Side-chain replacements in a nanobody against a Clostridium DUF4160 protein

The target was a DUF4160 domain-containing protein from Clostridium.

Target sequence: MGELFRLYDFKVCMYNGDTDKHKEPHFHVYTNNGKSATISVSTGKILSGELDRKTLKIIQSILLKNKELFWDRWNNAVAFKKINRIDIKG

Starting nanobody, numbered sequentially along the chain: QVQLQESGGGLVQPGGSLRLSCAASGSTSSIDNMGWYRQPPGKQREWVATILSSGSTYYADSVKGRFAISRDNAKNTVYLQMNDLKPEDTAVYYCNATIYFRESWGQGTQVTVSS

Backbone model:
Amino acid sequence: MGELFRLYDFKVCMYNGDTDKHKEPHFHVYTNNGKSATISVSTGKILSGELDRKTLKIIQSILLKNKELFWDRWNNAVAFKKINRIDIKG
Amino acid sequence: QVQLQESGGGLVQPGGSLRLSCAASGSTSSIDNMGWYRQPPGKQREWVATILSSGSTYYADSVKGRFAISRDNAKNTVYLQMNDLKPEDTAVYYCNATIYFRESWGQGTQVTVSS
Repeated sequence: MGELFRLYDFKVCMYNGDTDKHKEPHFHVYTNNGKSATISVSTGKILSGELDRKTLKIIQSILLKNKELFWDRWNNAVAFKKINRIDIKG
Repeated sequence: QVQLQESGGGLVQPGGSLRLSCAASGSTSSIDNMGWYRQPPGKQREWVATILSSGSTYYADSVKGRFAISRDNAKNTVYLQMNDLKPEDTAVYYCNATIYFRESWGQGTQVTVSS
């Protein structure tokens, strides 16, 4: 599993290989209360699933501040390379 | 607001090349990234390539090594050089730009690889 980071009550992951379900760069968010969502790297929008509004806003802020890192990790994921963690400070 | 206009589509034989252009106008200084998506006949729109404001480029696996995205900042224009074209590359190609998390889309340009 390619965990990028954990913060507060959620974790963010990317996985090697594409899925047929989403035809654009994406990552997954999992929360301690059992919610999960797939988020577009490009737009920050929920592609599937659901998140609390507070969690989504935090994710979008992190994505905007770290765009290059998320895109680089996606590039590694589709190339079946090691997906290194992102050093995020909360 | 950003307006996007694509050009350069057309009919080409397998193995041929085309260069698409996407000119951006309006509030272009706030664009986060620009890219290309395509919609093959009867299928969902799919991501093709993206160039960040930093110049970093990213590609869908199906086009790596054949397509190259580039940008002319002076003209606010993004290009997609498409080489070694295949029948499966047939699609309407859309230019996309993002500002924060808002998207702007062009009208699309048809690329047909006849075989």

All structures and outcomes here were computed, so each verdict reflects a predicted interface and not a measured affinity.

Step 1. The replacement T98S removed a methyl group from a CDR3 threonine that only grazed the target's S42. It was predicted to be advantageous, and the variant became the parent sequence. S98 formed a hydrogen bond to the backbone of S42, while the binder's N33 and Y58 gained hydrogen bonds to the target's S42 and E68, respectively. The smaller side chain may have let its hydroxyl turn toward the target loop.

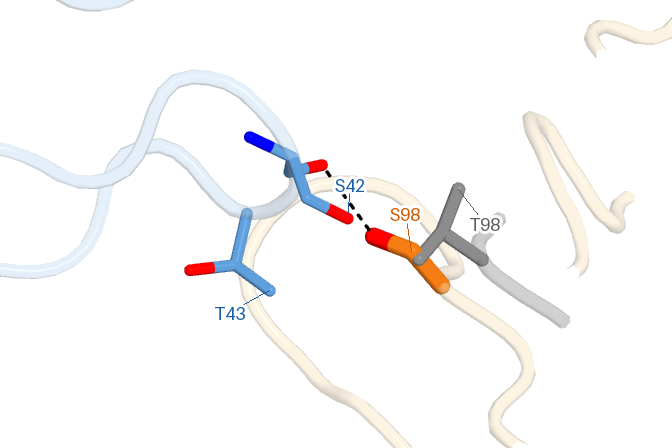
T98S beside target S42 and T43, with the old side chain in gray, the new one in orange and the target's residues in blue. These views use one predicted model apiece and draw its polar contacts as dashes; a bond that most other predictions lack is treated as absent in the text.

Step 2. Y58I was combined with S98E. In CDR2, Y58 had rested against the target's W71, D72 and N75 and hydrogen-bonded to E68 and D72, while S98 had bonded to the backbone of target S42. Predicted affinity was much lower than for the parent sequence. The complex could not be modelled reliably, so the loss of the ring could not be distinguished from the arrival of a longer, charged side chain.

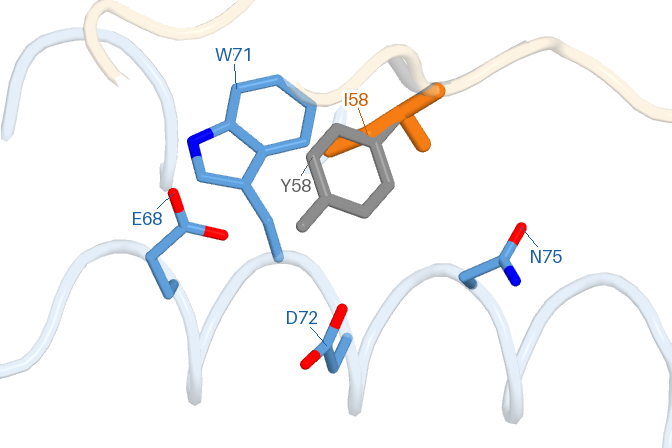
Y58I, with the variant laid onto the earlier design's pose, near target E68, W71, D72 and N75.

Step 3. N33E in CDR1 and S98V in CDR3 replaced two residues that hydrogen-bonded to the backbone of the target's S42, with N33 also reaching its side chain. The pair was predicted to strengthen binding, and both were carried forward. E33 hydrogen-bonded to the target's S42 and W71 and formed a salt bridge with K67, whereas V98 only brushed S42 and K67. The binder's F101 gained packing against target T43 and L63. Elsewhere, salt bridges from binder D32 to target K67 and from binder E103 to target K45 disappeared, as did the bond from Y58 to target E68. A glutamate that engaged three partners plausibly outweighed these losses, although neither replacement was tested alone.

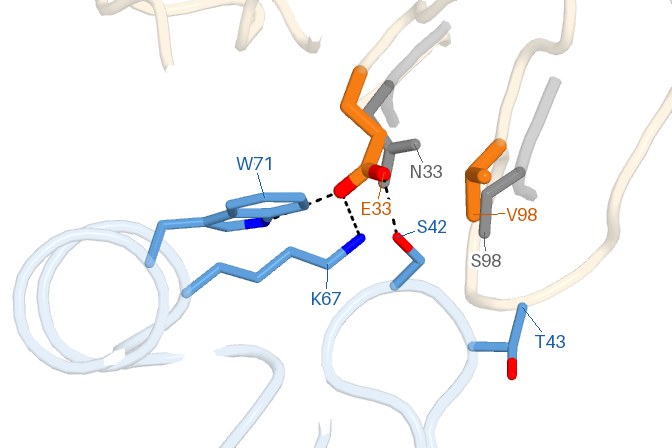
N33E and S98V with target S42, T43, K67 and W71.

Step 4. L52F put an aromatic ring in place of a CDR2 leucine that lay against the target's E68 and W71. This was predicted to be severely damaging. F52 kept both contacts and also reached target K67, as did the binder's Y100 and F101. However, E33 lost its packing against target S42, and Y58 lost its hydrogen bond to target D72. The larger ring probably displaced neighbors that had been well seated.

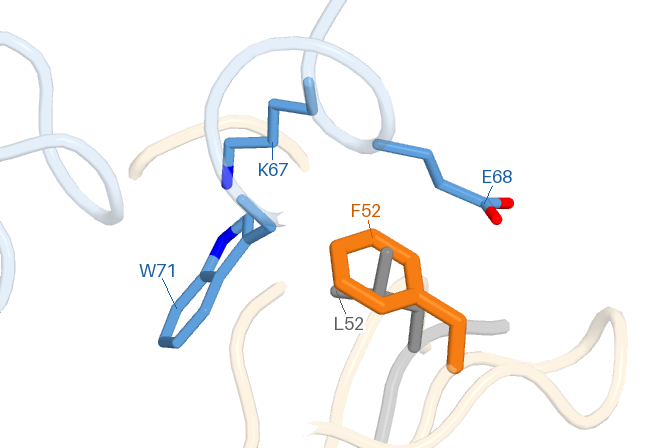
L52F next to target K67, E68 and W71.

Step 5. E33Q and L52R were introduced together. E33 had engaged the target's S42, K67 and W71, and L52 had touched E68 and W71. Predicted affinity was lower. Q33 retained only a hydrogen bond to S42, and R52 formed a salt bridge with E68 but brought its positive charge close to K67. The binder's framework residues Q44, E46 and W47 also lost contacts with target K23. Removing an acid and adding a base beside K67 probably made the local charges less compatible.

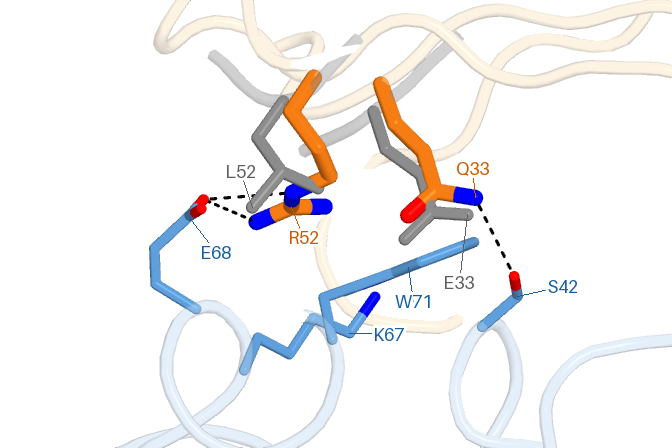
E33Q and L52R among target S42, K67, E68 and W71.

Step 6. Y58D exchanged the tyrosine that covered the target's W71, D72 and N75 for a short acidic residue. It was predicted to weaken binding greatly, and no dependable binding geometry emerged. Aspartate presumably could not supply the ring's broad packing surface, and it may also have been repelled by the target's E68 and D72.

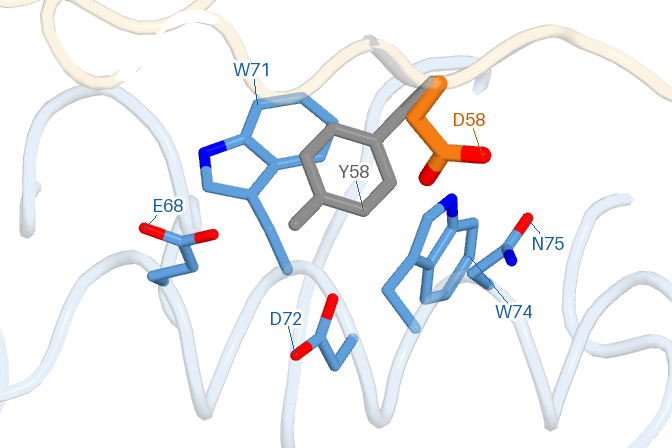
Y58D, superimposed on the earlier design's pose, with target E68, W71, D72, W74 and N75.

Step 7. L52I and S56N altered two CDR2 residues, the leucine that leaned on the target's E68 and W71 and a serine that hydrogen-bonded to E68. The combination was predicted to be damaging. Both new residues reproduced the old contacts, but the binder's S54 lost its own hydrogen bond to E68. The fit around this glutamate therefore seemed sensitive even to small changes in branching or length.

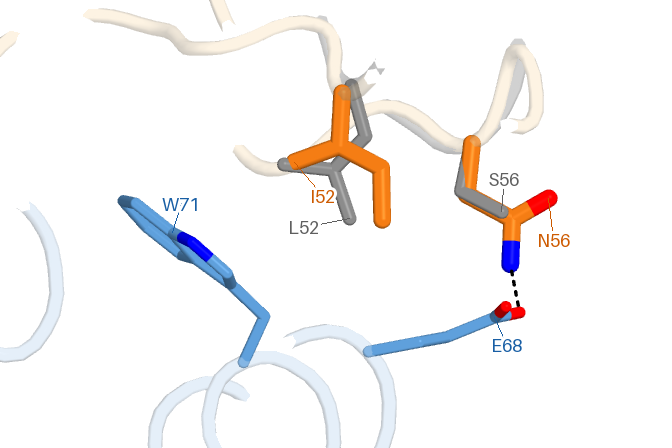
L52I and S56N beside target E68 and W71.

Step 8. Y58F removed only the hydroxyl through which the tyrosine bonded to the target's D72. The replacement was predicted to be tolerated, with essentially no change, and the parent sequence kept Y58. F58 lacked the hydrogen bond but still lay against target W71, D72 and N75. This suggested that the ring made the main contribution and that the hydroxyl was dispensable.

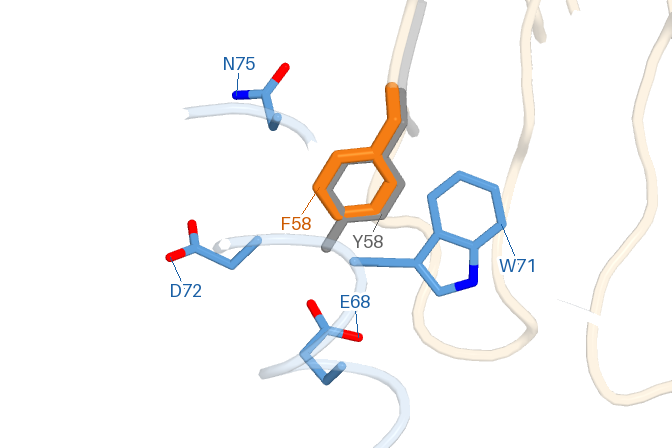
Y58F with target E68, W71, D72 and N75.

Step 9. Y58R placed a flexible, positive side chain where the ring had met the target's W71, D72 and N75. Predicted affinity was far lower. R58 formed a salt bridge with target E68 and still touched W71 and N75, but no longer D72. Even beside two acidic residues, a complementary charge apparently could not stand in for aromatic packing.

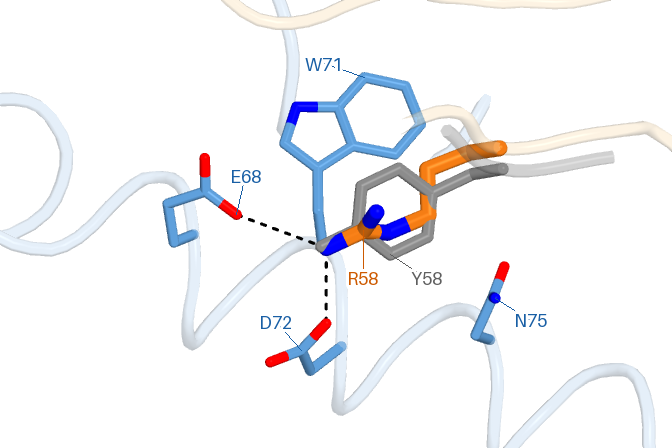
Y58R with target E68, W71, D72 and N75.

Step 10. S56N was paired with V98H. S56 had hydrogen-bonded to the target's E68, and V98 had made slight contact with S42 and K67. The pair was predicted to weaken binding sharply. N56 kept the bond to E68 and H98 pressed against S42, but target K23 lost both its packing with binder Q44 and its backbone hydrogen bond with binder W47. The bulkier histidine may have shifted the nanobody, though a contribution from N56 could not be excluded.

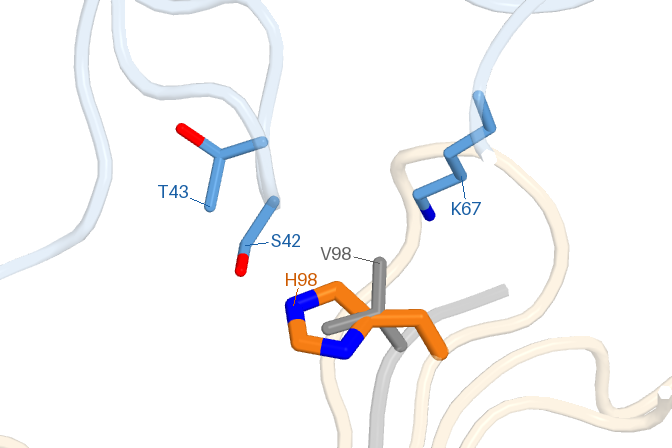
V98H near target S42, T43 and K67.

Step 11. T50V and S56E replaced a CDR2 threonine that touched the target's W71 and the serine bonded to E68. Together they were predicted to be highly damaging. V50 still met W71, but E56 scarcely reached E68, and the binder's Y58 traded its hydrogen bond to target D72 for one to the backbone of E68. Facing a glutamate with another acid instead of a hydrogen-bond donor was a likely cost, although the lost threonine hydroxyl may also have mattered.

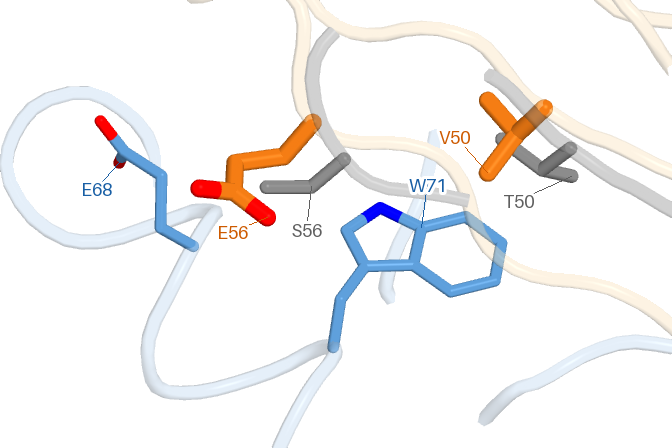
T50V and S56E beside target E68 and W71.

Step 12. F101W and E103D enlarged one CDR3 residue and shortened another. F101 had nestled among the target's S42, T43, G44, Q60, L63 and L64, and E103 had rested on T43. The variant had lower predicted affinity. W101 kept all of those contacts except S42, while D103 kept T43 and gained a salt bridge with target K45. The contacts did not readily explain the decline.

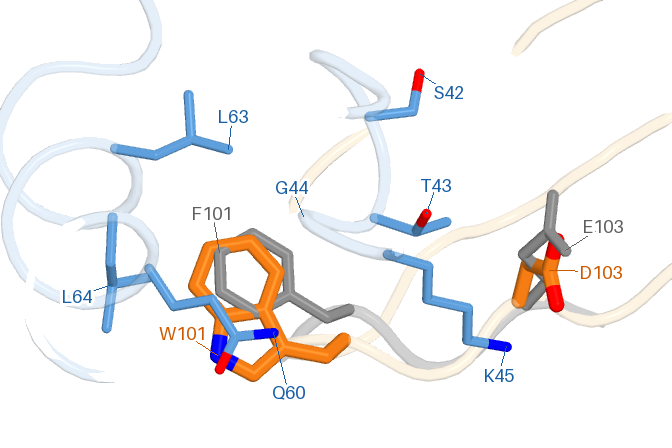
F101W and E103D with target S42, T43, G44, K45, Q60, L63 and L64.

Step 13. E33T and F101Y changed the glutamate that linked the target's S42, K67 and W71 and the phenylalanine lodged between the target's S42 loop and L63 helix. They were predicted to weaken binding. T33 only skimmed S42 and K67, and Y101 made marginal contact with target T43, K45 and Q60. The binder's D32 and K64 gained interactions with target K67 and N75, respectively. Threonine was probably too short to sustain the polar network, and the added hydroxyl at 101 may have suited a partly nonpolar site poorly.

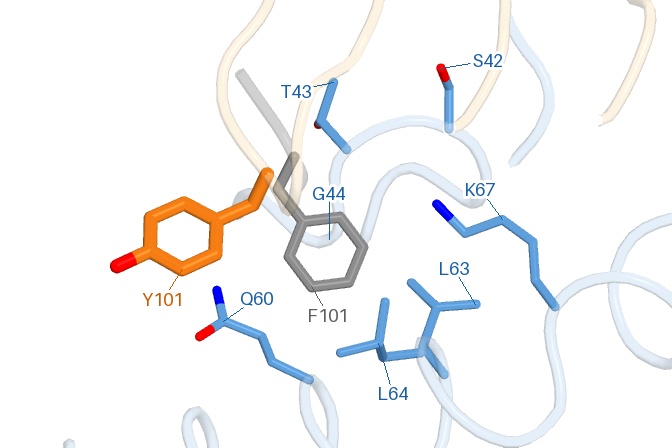
F101Y among target S42, T43, G44, Q60, L63, L64 and K67.

Step 14. Y58Q and V98Y removed the ring that lay on the target's W71, D72 and N75 and added one where valine had lightly touched S42 and K67. Predicted affinity was much lower, and the nanobody could not be placed with confidence. Lost packing at 58 and crowding at 98 were both plausible causes.

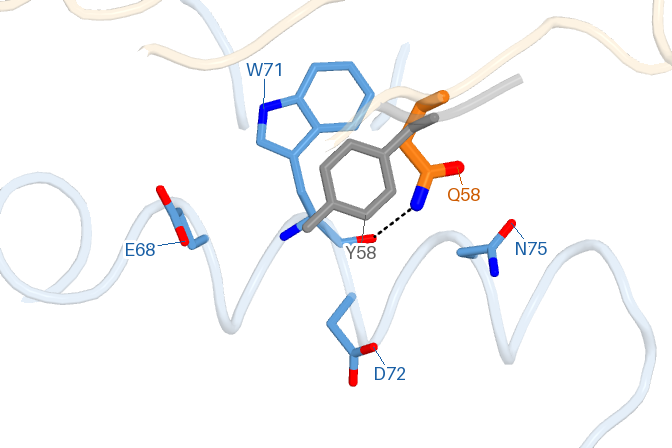
Y58Q near target E68, W71, D72 and N75.

Step 15. E33Y alone replaced the glutamate that hydrogen-bonded to the target's S42 and W71 and paired with K67. It was predicted to be strongly damaging. Y33 lay against all three and bonded to the backbone of S42, but it made neither the salt bridge nor the bond to W71. The binder's D32 took up K67 instead. This site appeared to favor a well-placed carboxylate over added bulk, with the neighboring aspartate a poor substitute.

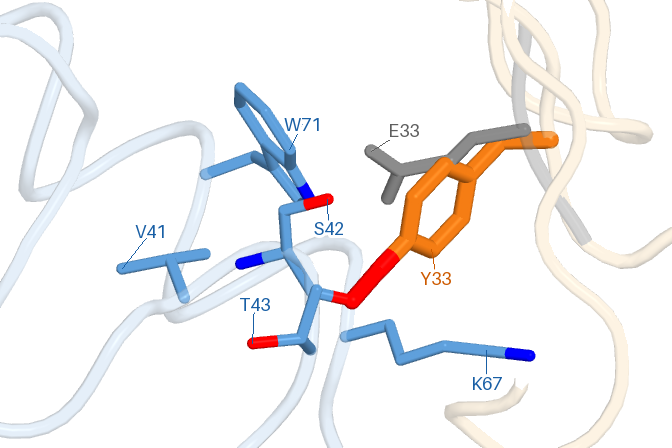
E33Y with target V41, S42, T43, K67 and W71.

Step 16. T50Y and Y58L altered two residues that both touched the target's W71, with Y58 also contacting D72 and N75. The pair was predicted to weaken binding greatly and gave no trustworthy model of the complex. A ring at 50 apparently could not make up for the one removed at 58, and it may itself have crowded W71.

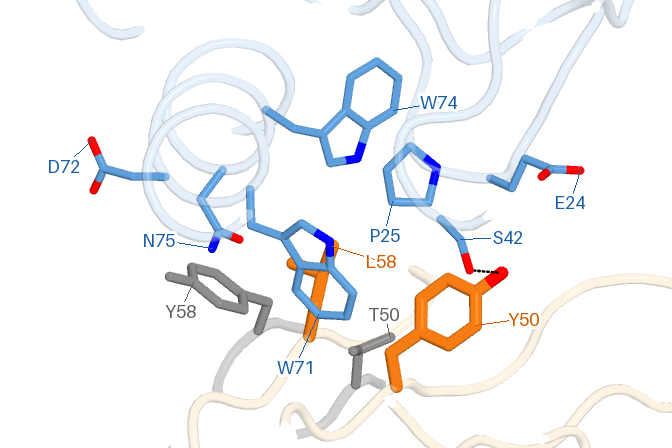
Y58L and T50Y with target E24, P25, S42, W71, D72, W74 and N75.

Step 17. Y100R and F101L changed adjacent CDR3 residues. In the parent sequence, Y100 had no consistent contact with the target, whereas F101 touched S42, T43, G44, Q60, L63 and L64. The pair was predicted to be advantageous, and both entered the parent sequence. R100 lay against target L64, L101 retained T43, Q60, L63 and L64, and the binder's E103 regained its salt bridge with target K45. Leucine seemed sufficient for the nonpolar patch, and the loop may have settled more favorably as a whole, but neither replacement could be credited separately.

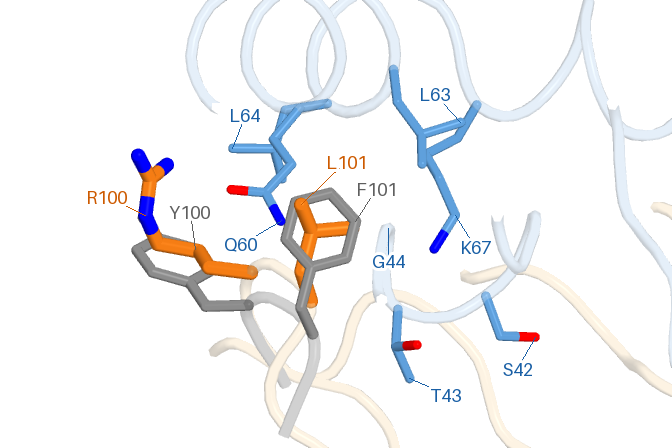
F101L and Y100R among target S42, T43, G44, Q60, L63, L64 and K67.

Step 18. S56R was combined with the reversion L101F. S56 had hydrogen-bonded to the target's E68, and L101 had touched T43, Q60, L63 and L64. Predicted affinity was lower. R56 formed salt bridges with target E68 and D72, and F101 recovered contact with target S42 and G44, so the contacts offered no clear explanation. Confining a long arginine may have been costly, or leucine may have fitted better beside R100.

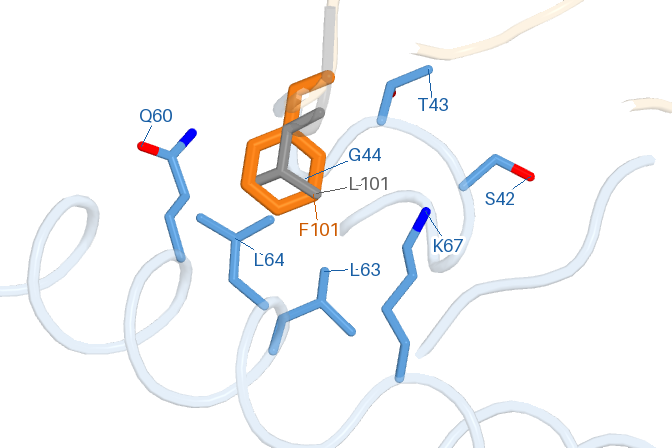
L101F among target S42, T43, G44, Q60, L63, L64 and K67.

Step 19. S54I and Y58K replaced a serine that hydrogen-bonded to the target's E68 and the tyrosine that covered W71, D72 and N75. The combination was predicted to be severely damaging, and the binding geometry was left uncertain. Isoleucine had no hydroxyl to offer and lysine no ring, so two supports on the same target helix were probably removed at once.

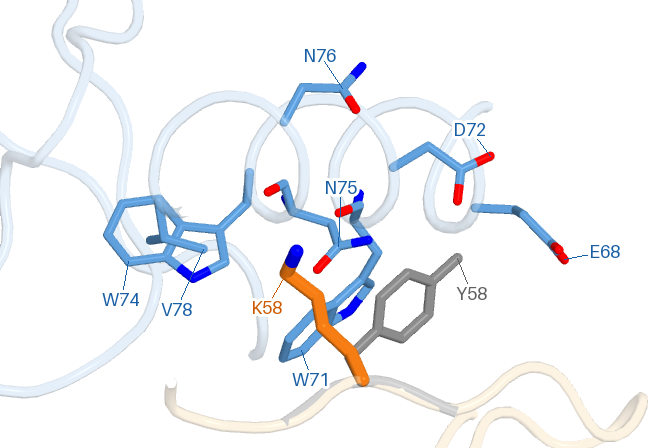
Y58K, overlaid on the earlier design's pose, with target E68, W71, D72, W74, N75, N76 and V78.

The best design was the one from step 17, which differed from the start by N33E, T98V, Y100R and F101L. Its predicted affinity was much higher than that of the starting nanobody, and its interface was modelled with confidence.

Final sequence: QVQLQESGGGLVQPGGSLRLSCAASGSTSSIDEMGWYRQPPGKQREWVATILSSGSTYYADSVKGRFAISRDNAKNTVYLQMNDLKPEDTAVYYCNAVIRLRESWGQGTQVTVSS

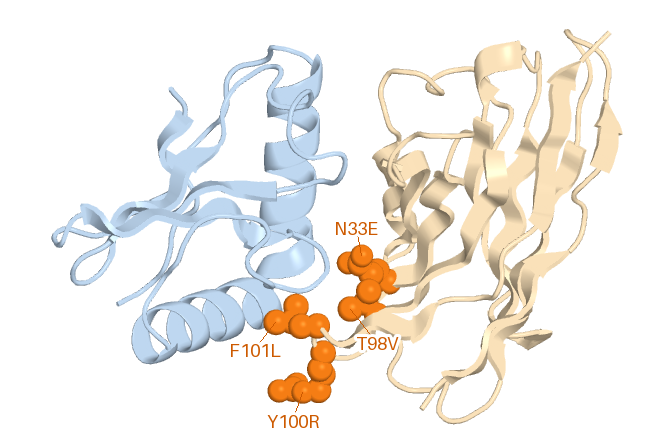
The whole final complex, with the target in pale blue, the binder in pale orange and the side chains that differ from the start as orange spheres.

Overall, the predictions favored a binder that surrounded the target's W71 and satisfied the polar groups nearby. The clearest preferences were for glutamate at binder position 33, linking target S42, K67 and W71, and for tyrosine or phenylalanine at 58. The binder's W47, T50 and L52 completed the packing around W71, while S54 and S56 offered small hydrogen-bond donors to target E68. In CDR3, the favored combination was a small residue at 98, arginine at 100, leucine at 101 against target L63 and L64, and glutamate at 103 facing target K45.

The predictions disfavored removing the ring at 58, giving up the carboxylate at 33 and enlarging the leucine at 52. On the less certain evidence of paired replacements, they also argued against bulk at 98, longer or charged side chains at 56, and disturbing the backbone bond between binder W47 and target K23. An extra salt bridge was not enough to raise predicted affinity when it came at the expense of close packing or an established hydrogen bond.